The target is a DUF2577 domain-containing protein from Ammoniphilus.

Target sequence: MEHQIIDLVTQWMKQQEHRSILISKEEDGDLDQVSLTLEDITLGKLERPDPDGYVSPQSLLFHGQGQVINETSGPLPQDVYEIPLFGTWITQNKGDSFQIRTERGIYTIQPH

Starting binder sequence: RLRKKFRTKDGIDVTVYVDRRGNFLIEISDGVLVFIPRPPDVVIDPDDPEDLRAVVDRALEFLR

Predicted structure:
């Protein structure tokens, strides 16, 4: 079921005709941005500690070389951007952008 | 496993998927997906049209 998000995001990406994207995350008034030359989109989990030990959610993984665009600019660690799909989530193709809304933030993917 | 199509009062076509764990995925036209995990405190019968309508109405409220 969750793999349908891959199909939608990939379809939107094909309409953009290039792979340079900006991913913006909004959470609680904070804005974090990453630019990325997209190579692949997968559904999976990054290896990380889970201190609660509960069922870990799947994540939407944007693979590519990128750069964090904020006060502490630097390369994207591990060449991957992770959008965790916690709880209720919503995707929306807005045409000029693709939006993923989760309980942990609103992510906007757009051409850069 | 369950896949059911229907039309909302506002004329919106939706497809509802339910997996074995009771999670819902609602596909609304033109690339909108809403994922709703199974609520722990509520029994939802995916074969009951009123229960399915309630799930879809909840999904549409998230879009607003």
């Amino acid at each position: 079921m969750e793999h349908q998000i891959i199909d939608l995001v990939t379809q939107w990406m094909k309409q953009q005709e290039h792979r340079s994207i900006l991913i913006s995350k909004e959470e609680d008034g904070d804005l974090d941005q990453v630019s990325l030359t997209l190579e692949d989109i997968t559904l999976g989990k990054l290896e990380r500690p889970d201190p609660d030990g509960y069922v870990s959610p799947q994540s939407l993984l944007f693979h590519g070389q990128g750069q964090v665009i904020n006060e502490t600019s630097g390369p994207l660690p591990q060449d991957v951007y992770e959008i965790p799909l916690f709880g209720t989530w919503i995707t929306q193709n807005k045409g000029d952008s693709f939006q993923i809304r989760t309980e942990r933030g609103i992510y906007t993917i757009q051409p850069h | 496993r369950l896949r059911k199509k229907f039309r909302t009062k506002d004329g919106i076509d939706v497809t509802v998927y339910v997996d074995r764990r009771g999670n819902f995925l609602i596909e609304i036209s033109d690339g909108v997906l809403v994922f709703i995990p199974r609520p722990p405190d509520v029994v939802i019968d995916p074969d009951d049209p009123e229960d399915l309508r309630a799930v879809v109405d909840r999904a549409l409220e998230f879009l607003r």

All structures and binding outcomes here are computational estimates, and none has been measured.

## Step 1: L25I, L33F, V34F

In the starting binder, the first baseline, L25 rests against target M1 and Q4, and V34 against target I90. Binder L33 touches target Q4 and L8 and hydrogen-bonds through its backbone to T91. The variant with all three replacements should bind less tightly than the baseline. It has no reliable modelled placement, so its contacts are unknown. Neighbouring phenylalanines may be too bulky for this strand.

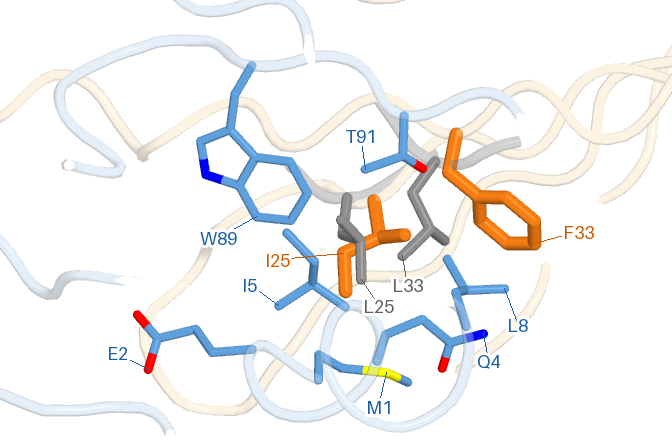
L33F and L25I near target M1, Q4, L8 and T91, with old side chains gray, new ones orange and target residues blue. In every panel, a dashed line is a polar contact in that particular model; the text counts only contacts that most of the models share.

## Step 2: D19F, L25F

Binder D19 and L25 both contact target M1, and L25 also reaches Q4. With both turned into phenylalanine, the binder is predicted to underperform the baseline by a wide margin. The complex is too uncertain to read, though two large rings could plausibly crowd the same methionine.

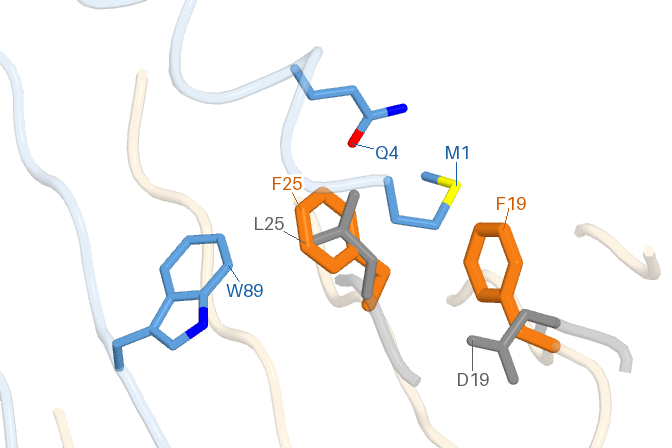
L25F and D19F with target M1, Q4 and W89.

## Step 3: L25T, V32F

Binder L25 lies against target M1 and Q4, and binder V32 against target Q92. Under these replacements, predicted binding is worse. T25 keeps M1 but loses Q4, while F32 still meets Q92. Binder D19 and F35 lose M1, and binder L33 gains target W89 but drops one backbone hydrogen bond to T91. The shorter, more polar threonine may loosen the packing around M1.

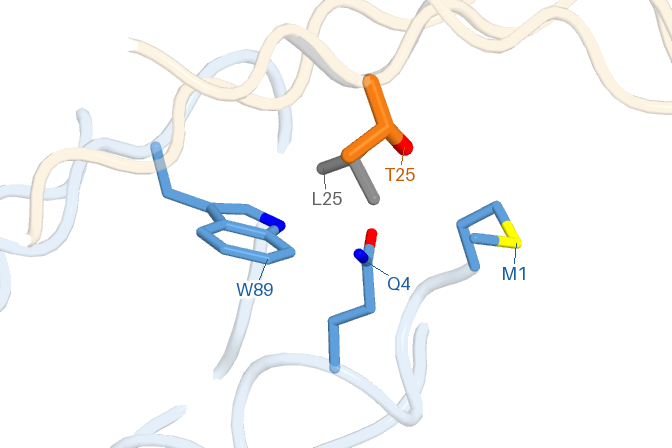
L25T with target M1, Q4 and W89.

## Step 4: L33V, F35V

Binder L33 and F35 pair their backbones with target T91 and W89, respectively. The leucine also touches target Q4 and L8, and the phenylalanine M1 and W89. The double valine variant should bind far less tightly than the baseline. No dependable arrangement emerges. Valine suits a strand, but may be too short to cover this surface.

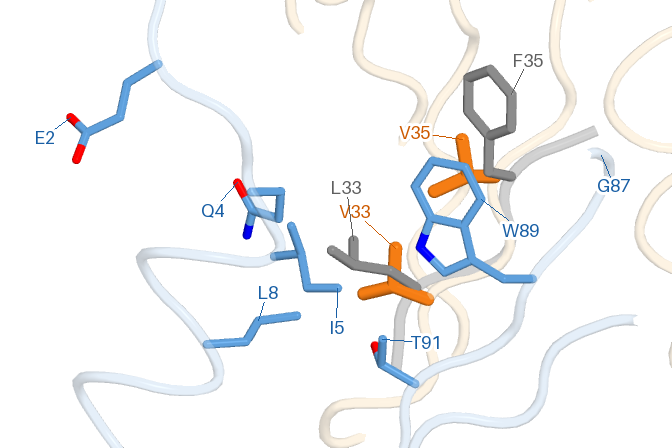
L33V and F35V with target Q4, L8, W89 and T91.

## Step 5: V32T, L33H

Binder V32 touches target Q92, while binder L33 contacts target Q4, L8 and T91. As long as both replacements are included, the binder is expected to outbind the baseline, and this design becomes the new baseline.

T32 stays against Q92. H33 keeps L8 and the backbone pairing with T91, but gives up Q4 and the additional hydrogen bond to T91. Binder P37 loses target T88. Threonine has valine's shape with a hydroxyl that could suit a glutamine neighbour, although the two replacements cannot be credited separately.

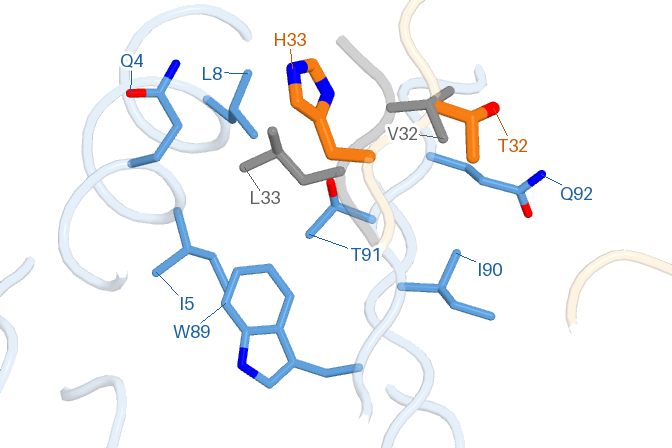
L33H and V32T with target Q4, L8, T91 and Q92.

## Step 6: V34Y, F62L

Binder V34 sits against target I90, and F62, on the binder's helix, against target T88. Under this pair, computed binding is worse. Y34 and L62 keep those same partners, so the contacts do not explain the decline.

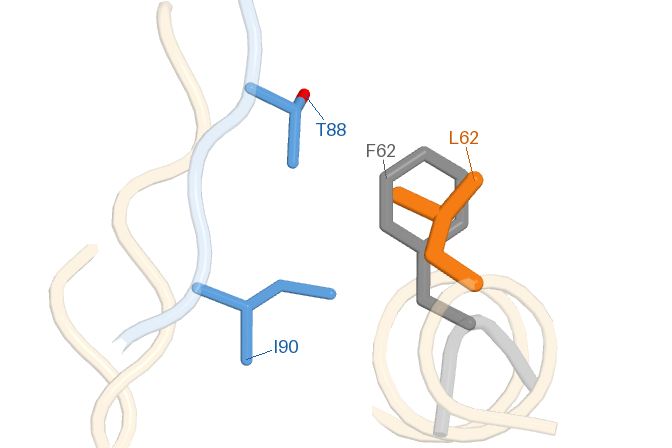
F62L with target T88 and I90.

## Step 7: R1S, Y17L

Binder R1 has no lasting contact with the target, while binder Y17 leans on target M1. The variant should bind more tightly than the baseline, and both replacements are carried forward. S1 also stays clear of the target, and L17 only grazes M1. No added contact accounts for the gain, though a smaller residue at 17 might ease crowding.

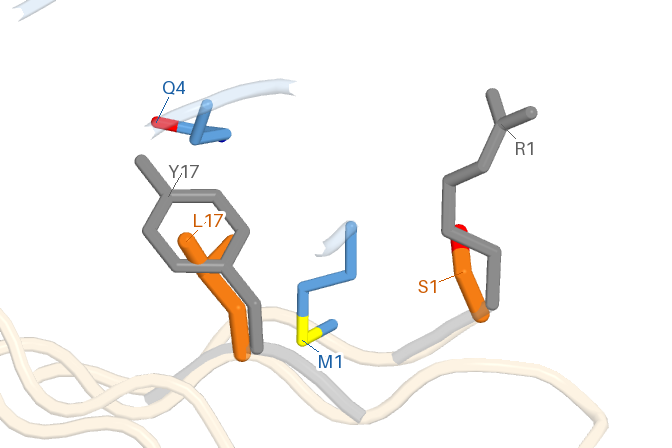
Y17L and R1S with target M1 and Q4.

## Step 8: F24N, H33L

Binder F24 only brushes target M1. Binder H33, returned here to leucine, touches target L8 and pairs with T91. With these replacements, the binder is predicted to underperform the baseline.

N24 remains marginal, while L33 keeps the pairing and spreads over target Q4, I5, L8 and W89. Binder A59 and L60 gain target I90. However, binder T32 loses its packing and a hydrogen bond with target Q92, and binder D41 approaches the like-charged target E103 as binder D19 leaves target E2. These shifts, or weaker support for the binder's fold without F24, may outweigh the added hydrophobic contact.

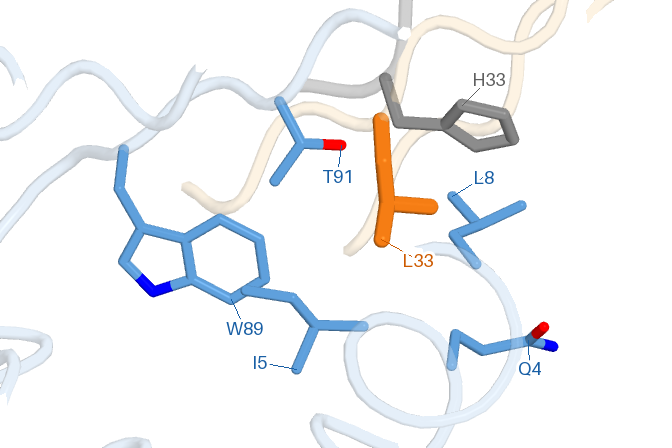
H33L with target Q4, I5, L8, W89 and T91.

## Step 9: L25A, E27N

Binder L25 covers target M1 and Q4, and binder E27 skims Q4. Under these replacements, modelled binding is worse. A25 retains only M1, and N27 stays peripheral. Binder H33 gains contact with target Q4 and W89, including a hydrogen bond to Q4, but this apparently cannot make up for the changes. As with threonine, a short side chain at 25 may leave space unfilled.

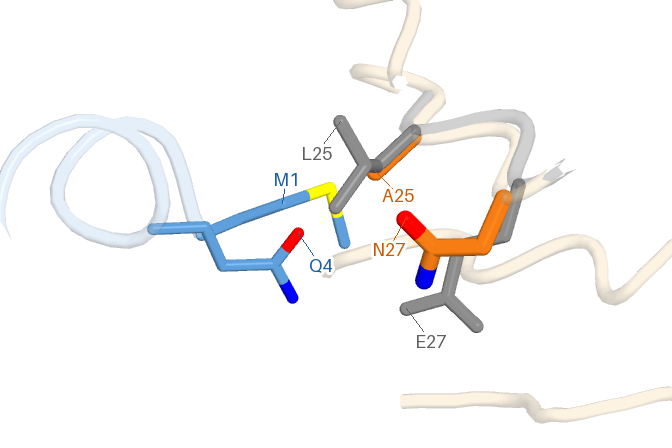
L25A and E27N with target M1 and Q4.

## Step 10: L17W, F35G

Binder L17 grazes target M1. Binder F35 lies against target M1, E2 and W89 and pairs its backbone with W89. The variant should bind far less tightly than the baseline.

W17 only skims target Q4, and G35 keeps just the backbone pairing. Binder N23 gains target M1 and binder L25 gains W89, while binder D19 loses M1. Removing the ring probably leaves a hollow, and glycine also makes a strand more flexible.

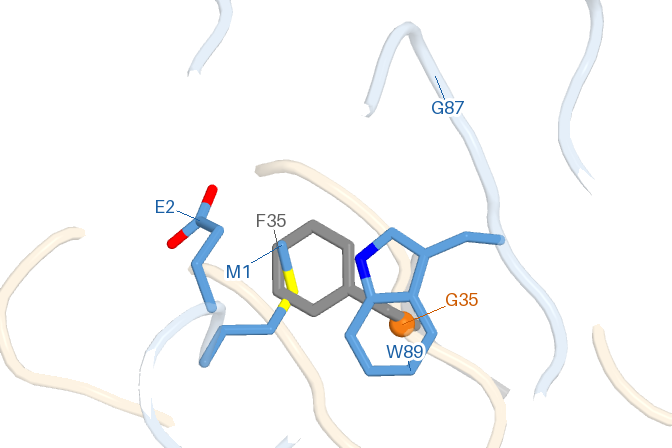
F35G with target M1, E2, G87 and W89.

## Step 11: L25F, F35M, P37E

Binder L25 contacts target M1 and Q4, binder F35 contacts target M1, E2 and W89, and binder P37 rests on target G87 and T88. With all three replaced, the binder is expected to fall far short of the baseline.

F25 keeps the leucine's partners, and M35 loses only E2. E37 hydrogen-bonds to the G87 backbone but leaves T88. Binder D19 moves away from the like-charged target E2. Since much of the interface persists, the cost may lie in fit, with flexible methionine a poor substitute for a flat ring.

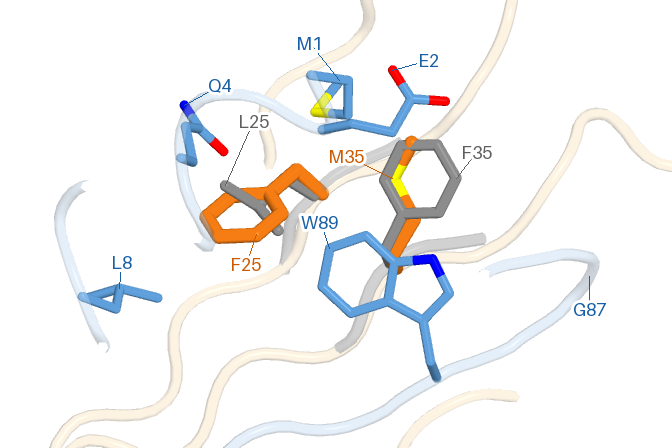
F35M and L25F with target M1, E2, Q4 and W89.

## Step 12: N23Y, F24M, F35M

Binder N23 lightly touches target M1 and E2, and binder F24 just reaches M1. Binder F35 sits firmly against both and W89. Under these replacements, predicted binding is far worse. Y23 and M24 remain marginal, M35 again loses E2, and binder F62 gains target I90. F35M is shared with the previous step, which makes it the likeliest cause without isolating it.

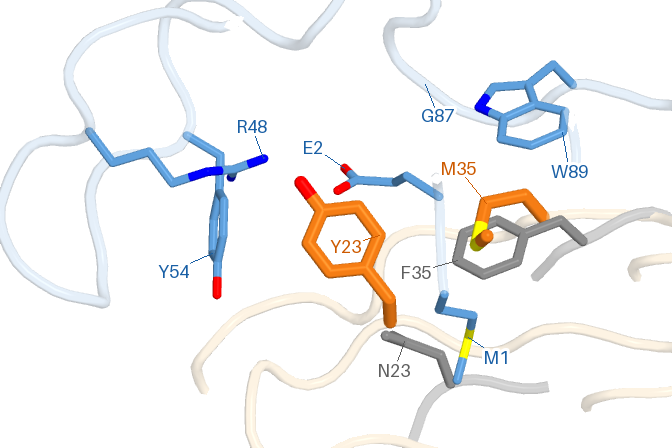
F35M and N23Y with target M1, E2 and W89.

## Step 13: L17F, P37N

Binder L17 is at the fringe of target M1, and binder P37 meets target G87 and T88. The variant should bind less tightly than the baseline.

F17 presses on M1. N37 trades T88 for W89 and forms a backbone hydrogen bond with G87. Binder F35 swaps target E2 for I5, and binder F62 gains target I90. The new contacts may come at the price of proline's rigidity, or of crowding from an aromatic ring at 17.

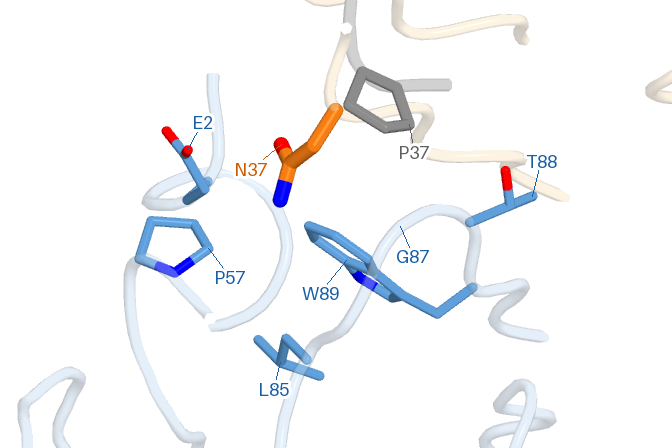
P37N with target G87, T88 and W89.

## Step 14: D19W, N23Y, F35V

Binder D19 touches target M1 and lies near the like-charged E2, while binder N23 brushes both. Binder F35 contacts those residues and target W89. With these replacements, the binder is predicted to underperform the baseline badly. Its position on the target is unresolved. Any benefit from removing the charge is probably swamped by added bulk near M1 or the missing ring at 35.

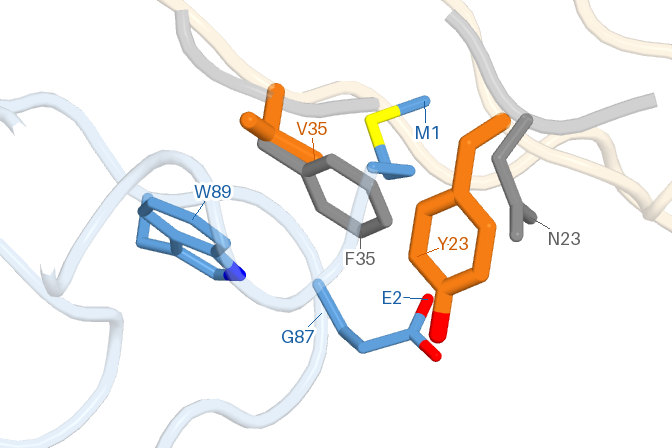
F35V and N23Y with target M1, E2 and W89.

## Step 15: H33L, F35G, I36L

Binder H33 touches target L8, binder F35 covers target M1, E2 and W89, and binder I36 skims target T88. Under these replacements, computed binding is far worse.

The backbone pairing with target T91 and W89 survives, L33 adds target Q4 and I5, and L36 settles against T88. Binder L25 gains W89 and binder F62 gains target I90. Yet G35 has no side chain to pack, and binder T32 loses its hydrogen bond to target Q92. Backbone pairing and nearby gains seem unable to compensate.

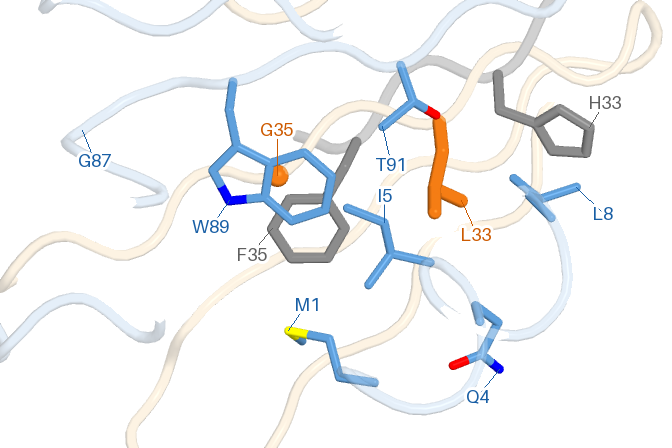
H33L and F35G with target M1, Q4, L8, W89 and T91.

## Step 16: V18T, V43T, F62A

Binder V18 hardly reaches target M1, binder V43 has no persistent target contact, and binder F62 rests on target T88. The variant should bind more tightly than the baseline, and all three replacements are kept.

T18 and T43 remain peripheral. A62 leaves T88 and only brushes target I90 and R101, while binder L25 gains target W89. Removing the ring may let the binder settle closer, but leucine at 62 brought no gain alongside V34Y, and the threonines could also contribute.

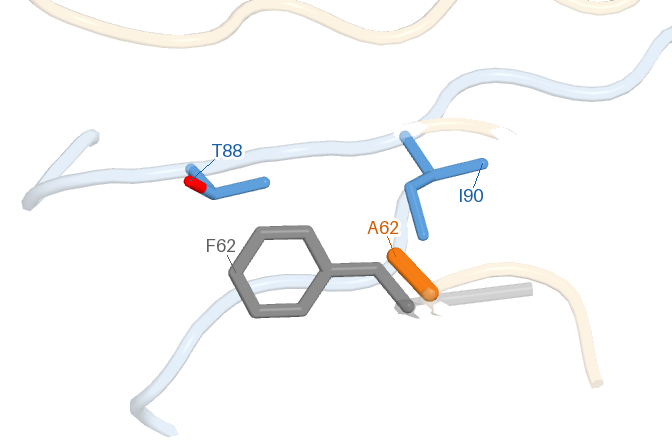
F62A with target T88 and I90.

## The resulting design

The best design overall comes from step 16 and carries R1S, Y17L, V18T, V32T, L33H, V43T and F62A. Its interface is modelled with confidence, and it is predicted to bind far better than the starting binder.

Final binder sequence: SLRKKFRTKDGIDVTVLTDRRGNFLIEISDGTHVFIPRPPDVTIDPDDPEDLRAVVDRALEALR

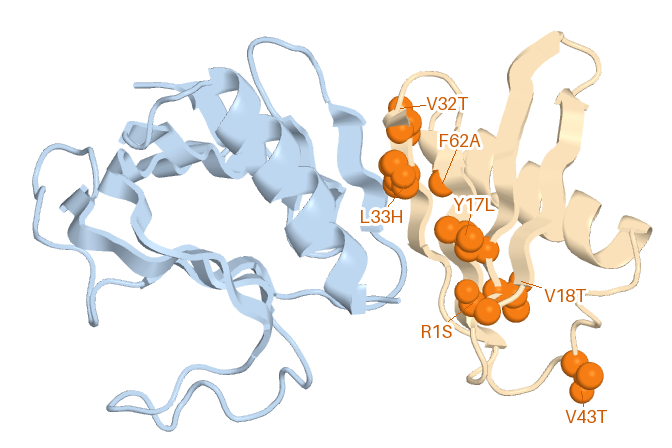
The whole final complex, with the target pale blue, the binder pale orange and side chains that differ from the start as orange spheres.

## What this target wants

The predictions favor a binder strand that pairs with the target's strand, joining binder 33 to target T91 and binder 35 to target W89. Phenylalanine at 35 covers target M1, E2 and W89, and every variant replacing it fares far worse, though always with other replacements. Leucine is preferred at binder 25, against target M1, Q4 and W89.

The favored polar pair is binder T32 beside target Q92 and binder H33 against target L8. Binder V34 and L63 offer aliphatic surface to target I90, binder P37 meets target G87, and binder D19 touches target M1. The best design has leucine at 17 and alanine at 62, though neither is tested alone.

The predictions argue against shrinking binder 25 or 35, and against adding aromatic bulk around target M1. Extra hydrophobic contacts or hydrogen bonds do not by themselves bring better predicted binding.